# Substitutions in a nanobody against ribosomal protein mL53

The target, large ribosomal subunit protein mL53 from Streptophytina: MLKYLSKVRVEFNALDKRASSALEFLAQCNSRKARSSNPNCEVVVKRRTDNAPPVVAVTFTNGREEVMDGTSMAANQIRTKILEQAELMETEKMFRDAGYDWPVIIPMEEVEASRREMAMKAEKKAEKKIVSKTGTETKLS

The starting nanobody: EVQLVESGGGVVQPGGSLRLSCVASRISLRNNMMAWYRQTPGNQRDWLATITTTDRTNYADSVKGRFTVSRDNAKNTVYLQMNSLRPEDTALYYCRDYTHDYWGQGTLVTVSS

The target site combines strand residues (R9, E11, K46, V55, A57 and R64 through D69) with loop residues (R18, R48 and D50 through P53). Numbering runs sequentially along each chain, without an antibody scheme.

All structures and binding effects here are computed predictions, with nothing measured. Each variant changes the nanobody and is compared with the template, the best design up to that point.

## R to N at position 56, Y to K at position 98

What happens when CDR2 loses a charge and CDR3 gains one? The variant ranks far lower, with no reliable placement. In the template, R56 forms a salt bridge with target D69, while Y98 rests against target V55 and hydrogen-bonds through the backbone to target R9. Asparagine cannot form that bridge, and lysine brings positive charge toward R9. Either could be responsible.

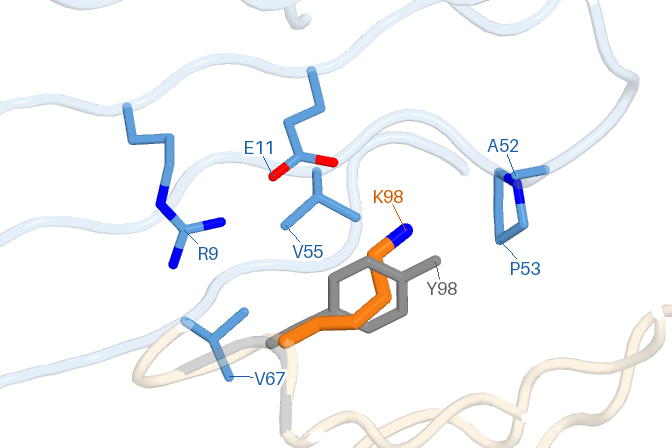
Y to K at position 98, overlaid on the template pose near target R9 and V55, with the old side chain gray, the new one orange and target residues blue. Each close-up shows one of several predicted models, with close polar atoms joined by dashes; some don't hold up in repeat predictions, and the text doesn't count them.

## M to I at position 33

Can one hydrophobic residue replace another in CDR1? This substitution is predicted to be highly damaging, leaving the binding mode uncertain. M33 lies across target V55, V67 and D69. Isoleucine is shorter and branches near the backbone, so it probably cannot follow that surface as flexible methionine does.

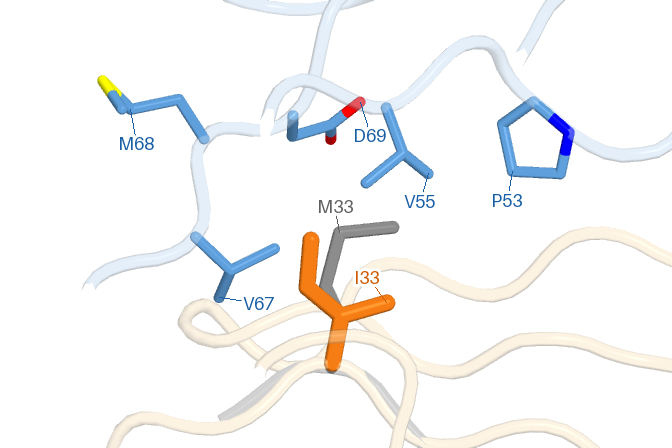
M to I at position 33, overlaid on the template pose near target V55, V67 and D69.

## Y to D at position 98, D to E at position 101

How does a more acidic CDR3 fare? It underperforms badly in silico and finds no dependable pose. Aspartate removes the ring that covers target V55. Glutamate lengthens D101, which forms salt bridges with target R9 and K46, and might misalign those pairs. The two effects cannot be separated.

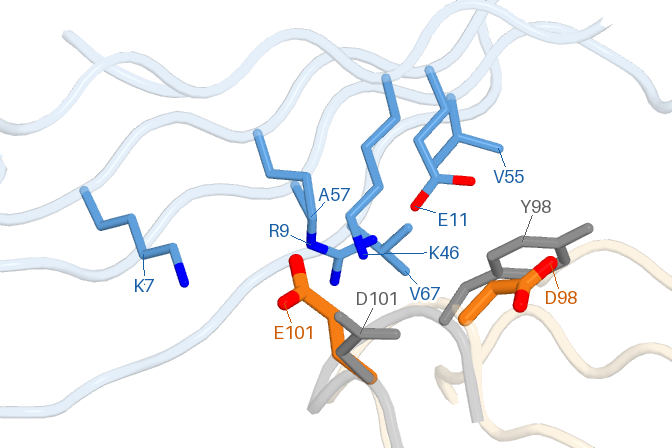
Y to D at position 98 and D to E at position 101, overlaid on the template pose near target R9, K46 and V55.

## N to Y at position 58

What does an aromatic ring do here in CDR2? The variant is much less likely to bind, by the model, which cannot place it with confidence. N58 hydrogen-bonds to target R18 and touches target P53. Tyrosine may be too bulky to fit while keeping that bond.

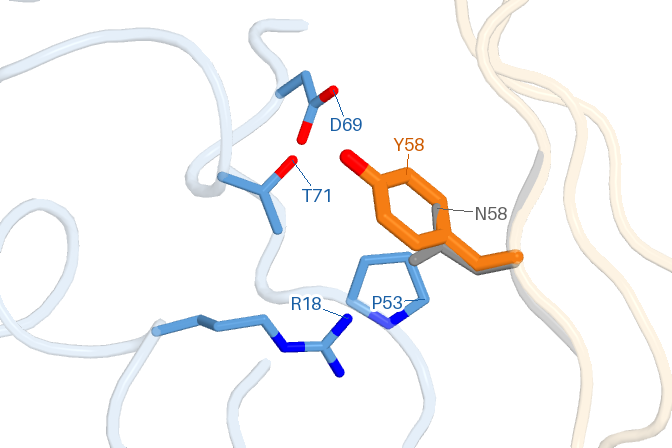
N to Y at position 58, overlaid on the template pose near target R18 and P53.

## T to R at position 99

How does a long, basic side chain fare here in CDR3? It is predicted to bind more tightly, and the variant becomes the template. T99 lies along target E65, E66 and V67. Arginine keeps those contacts, adding a salt bridge to E66 and a hydrogen bond to the E65 backbone. These gains apparently outweigh the nearby positive charge of target R64 and the loss of binder H100's hydrogen bond to E65.

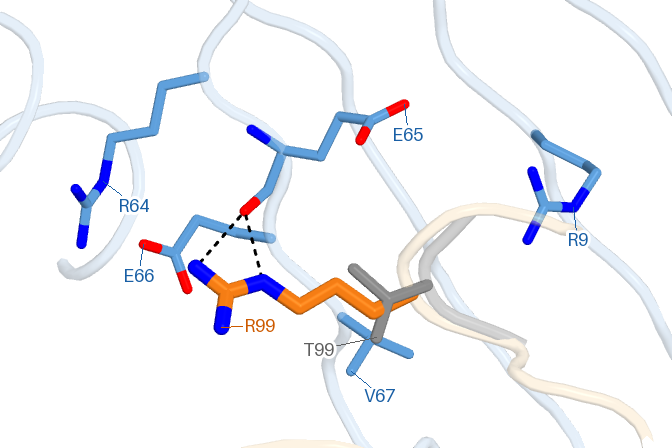
T to R at position 99, beside target R64, E65, E66 and V67.

## R to N at position 99, D to K at position 101

What if CDR3's positive charge moves along the loop? The variant ranks far lower, with no trustworthy pose. Asparagine gives up the salt bridge to target E66, while lysine puts a positive charge where D101 pairs with target R9 and K46. Repulsion is plausible, though both substitutions may contribute.

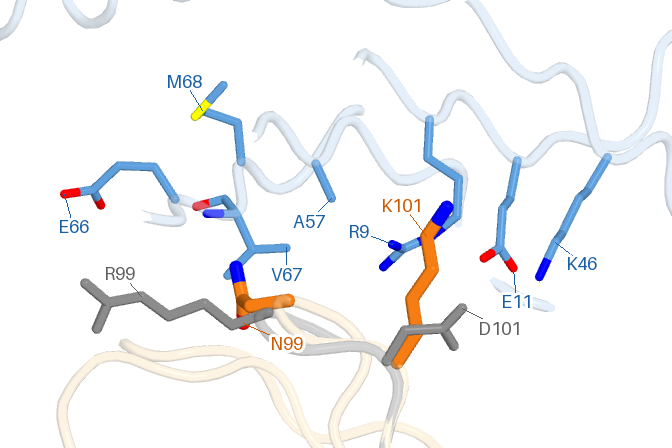
R to N at position 99 and D to K at position 101, overlaid on the template pose near target R9, K46 and E66.

## R to F at position 96, D to A at position 101

Can nonpolar residues replace these CDR3 charges? The pair is predicted to be severely damaging, and the interface becomes uncertain. R96 pairs with target E11, and D101 with target R9 and K46. Each also sits near charges of its own sign, but relieving that repulsion seems not to repay the lost salt bridges.

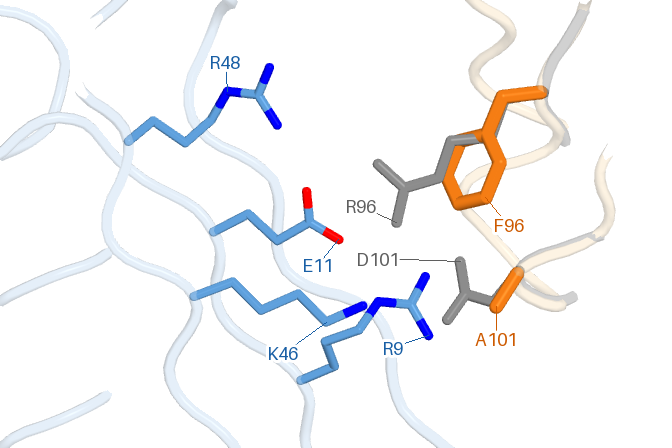
R to F at position 96 and D to A at position 101, overlaid on the template pose near target R9, E11, K46 and R48.

## R to S at position 56, D to S at position 101

What do small polar residues offer in CDR2 and CDR3? This variant underperforms by a wide margin in silico, without a settled pose. In the current template, R56 reaches target D69 and also hydrogen-bonds to target T71, while D101 engages target R9 and K46. Serine replaces neither charge, and this variant alone cannot show which loss matters.

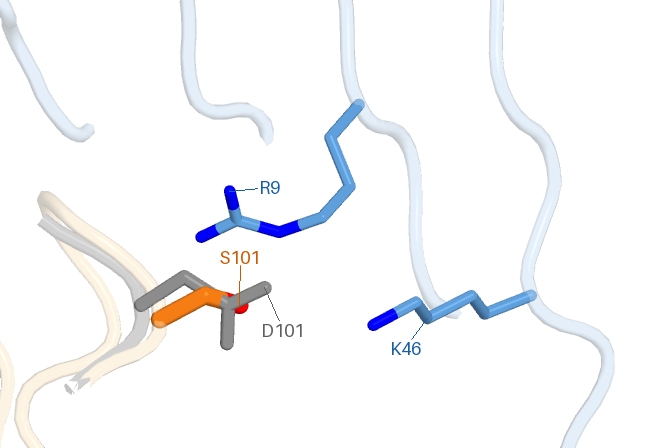
D to S at position 101, overlaid on the template pose near target R9 and K46.

## T to I at position 50, R to K at position 56

Does CDR2 accept two substitutions of similar shape or charge? The variant is predicted to bind much more weakly, with no clear placement. T50 sits against target P53, where isoleucine adds bulk and removes a hydroxyl. Lysine keeps the charge facing target D69 but offers different hydrogen-bond geometry. The contacts do not identify the cause.

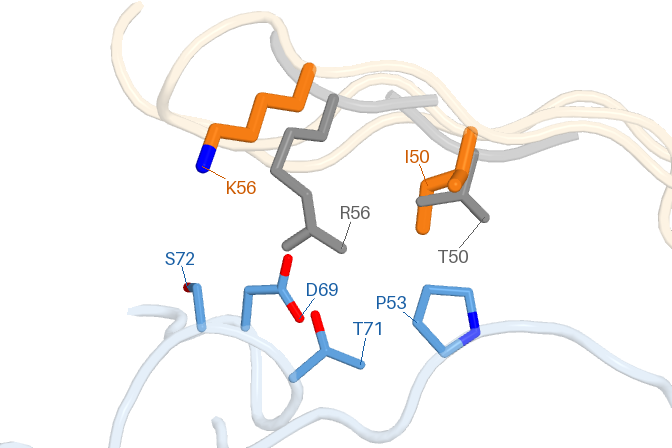
T to I at position 50 and R to K at position 56, near target P53, D69 and T71.

## T to N at position 53, Y to A at position 98

What follows from altering CDR2 while trimming CDR3? The design ranks far lower, and its orientation is unresolved. Binder T53 only grazes target V67, whereas alanine at position 98 removes the ring against target V55. The missing ring is the likelier cause, though it is not isolated here.

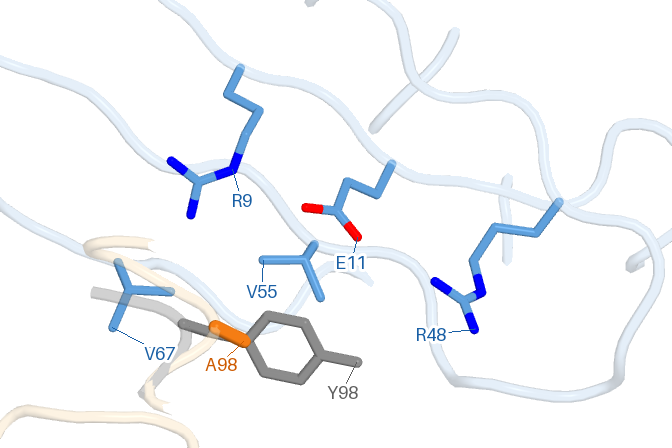
Y to A at position 98, overlaid on the template pose near target R9, V55 and V67.

## Y to H at position 98

Can a different ring serve in CDR3? Histidine makes binding far less likely, by the model, and yields no reliable pose. It could in principle keep the backbone hydrogen bond to target R9, but its smaller, more polar ring probably suits hydrophobic target V55 poorly.

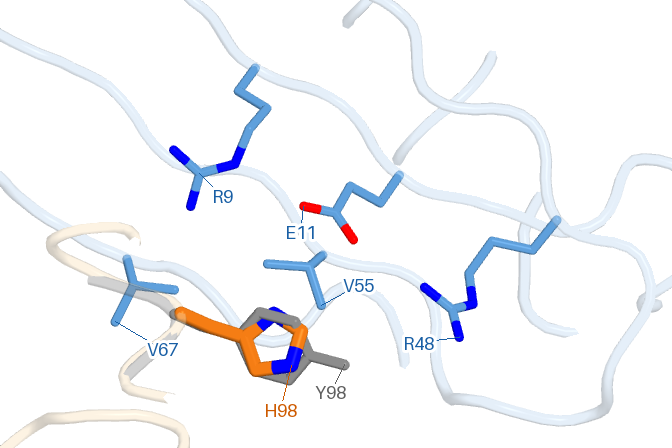
Y to H at position 98, overlaid on the template pose near target R9 and V55.

## T to S at position 52, R to S at position 56

What happens when two CDR2 side chains shrink? The variant outperforms the template in silico, and both serines are carried forward. S52 keeps threonine's contact with target D69. S56 gives up arginine's bonds to target D69 and T71 and has no lasting contact of its own. The contacts do not explain the gain, and neither substitution can be credited alone.

The R56 salt bridge thus appears dispensable, at least alongside S52. That points to position 101 as the likelier problem in the earlier double-serine variant.

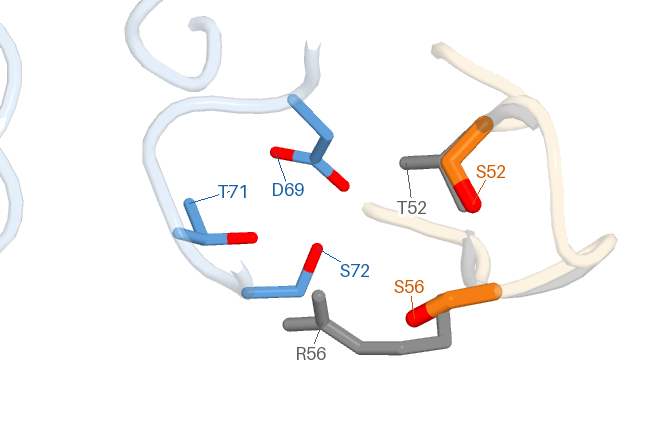
T to S at position 52 and R to S at position 56, near target D69 and T71.

## R to T at position 96

What does neutralizing this CDR3 arginine alone do? The substitution is predicted to be very damaging, with no convincing pose. Threonine removes a positive charge near target R9, K46 and R48, but also the salt bridge to target E11. That pairing seems worth more than the repulsion costs.

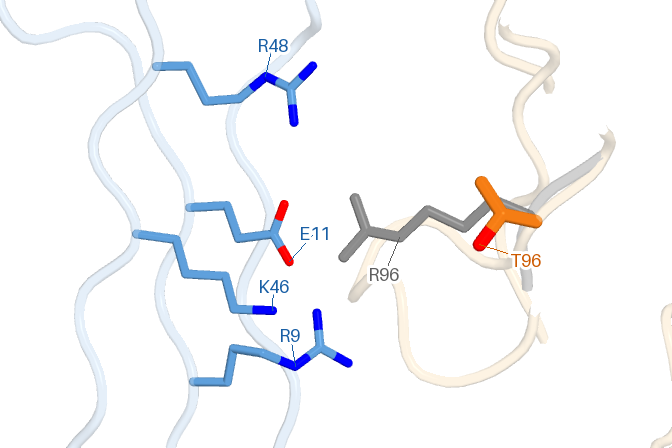
R to T at position 96, overlaid on the template pose near target R9, E11, K46 and R48.

## R to D at position 99

How does reversing this CDR3 charge fare? The variant is predicted to bind far more weakly, and its placement is doubtful. Aspartate might complement target R64, but it cannot keep the salt bridge to target E66 and faces acidic E65 as well. The order of arginine, then threonine, then aspartate suggests that the acidic pair dominates.

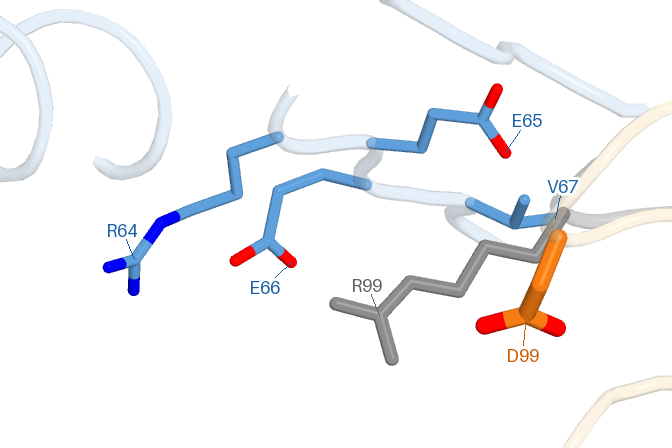
R to D at position 99, near target R64, E65, E66 and V67.

## N to S at position 32, Y to H at position 98

Does a CDR1 substitution alter the picture for histidine? The pair again ranks far lower, without a credible pose. N32 only brushes target V67. Histidine alone already causes a large drop, so serine provides no evident rescue, and its own effect remains unknown.

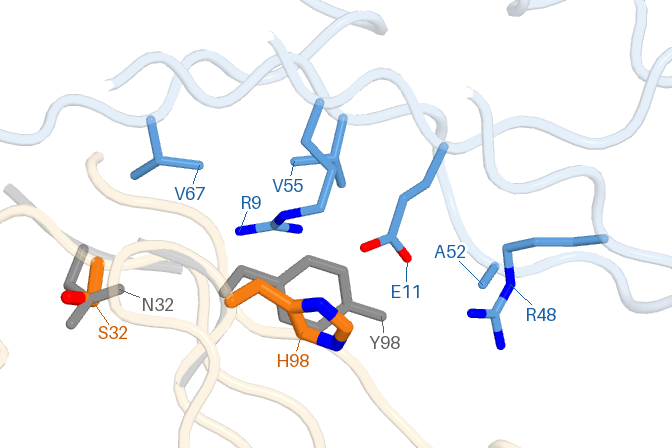
N to S at position 32 and Y to H at position 98, overlaid on the template pose near target R9, V55 and V67.

## Y to F at position 98

What does the tyrosine hydroxyl contribute? Phenylalanine ranks lower, though by less than the other variants at this position. It keeps the contact with target V55 and the backbone hydrogen bond to target R9. Elsewhere, binder Y37 loses its hydrogen bond to target R48, and binder R99 its salt bridge to target E66. The ring seems to do most of the work, while the hydroxyl may help settle the wider interface.

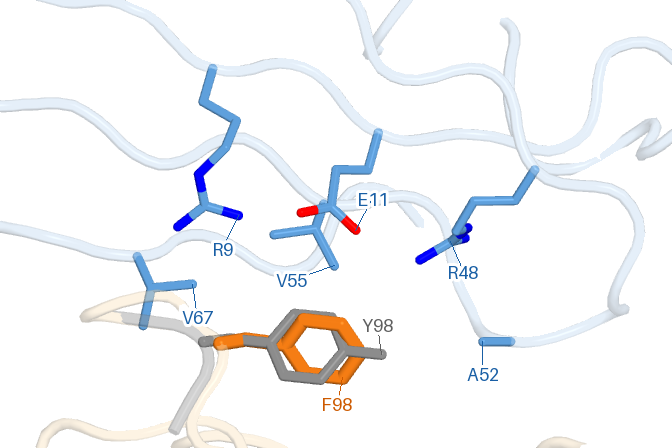
Y to F at position 98, near target R9, R48 and V55.

## The resulting design

The best design overall carries T to R at position 99, T to S at position 52 and R to S at position 56. It ranks far higher than the starting nanobody, and its predicted interface is moderately confident.

Its sequence: EVQLVESGGGVVQPGGSLRLSCVASRISLRNNMMAWYRQTPGNQRDWLATISTTDSTNYADSVKGRFTVSRDNAKNTVYLQMNSLRPEDTALYYCRDYRHDYWGQGTLVTVSS

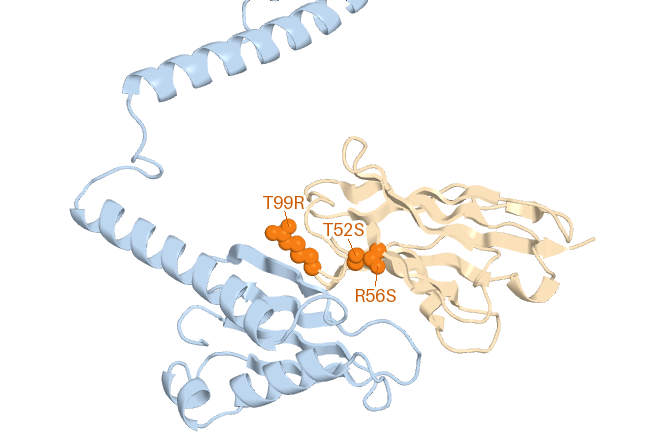
The whole final complex, with the target pale blue, the binder pale orange and side chains that differ from the start as orange spheres.

## What this target wants from a binder

The predictions favor a CDR3 matched to the target's mixed charges: R96 for target E11, R99 for target E66, and D101 for target R9 and K46. The case for D101 is less direct, since it is never changed alone.

Over target V55, they favor flexible M33 and the large aromatic ring of Y98, hydroxyl included. In CDR2, they favor compact, polar N58 by target R18, and serines together at positions 52 and 56. Binder T50 and framework W47 meet the loop around target P53, and framework Y37 hydrogen-bonds to target R48, although none of these is tested individually.

The model argues against branching at position 33, bulk at 58, losing the positive charge at 96, smaller or charged residues at 98, and an acid at 99.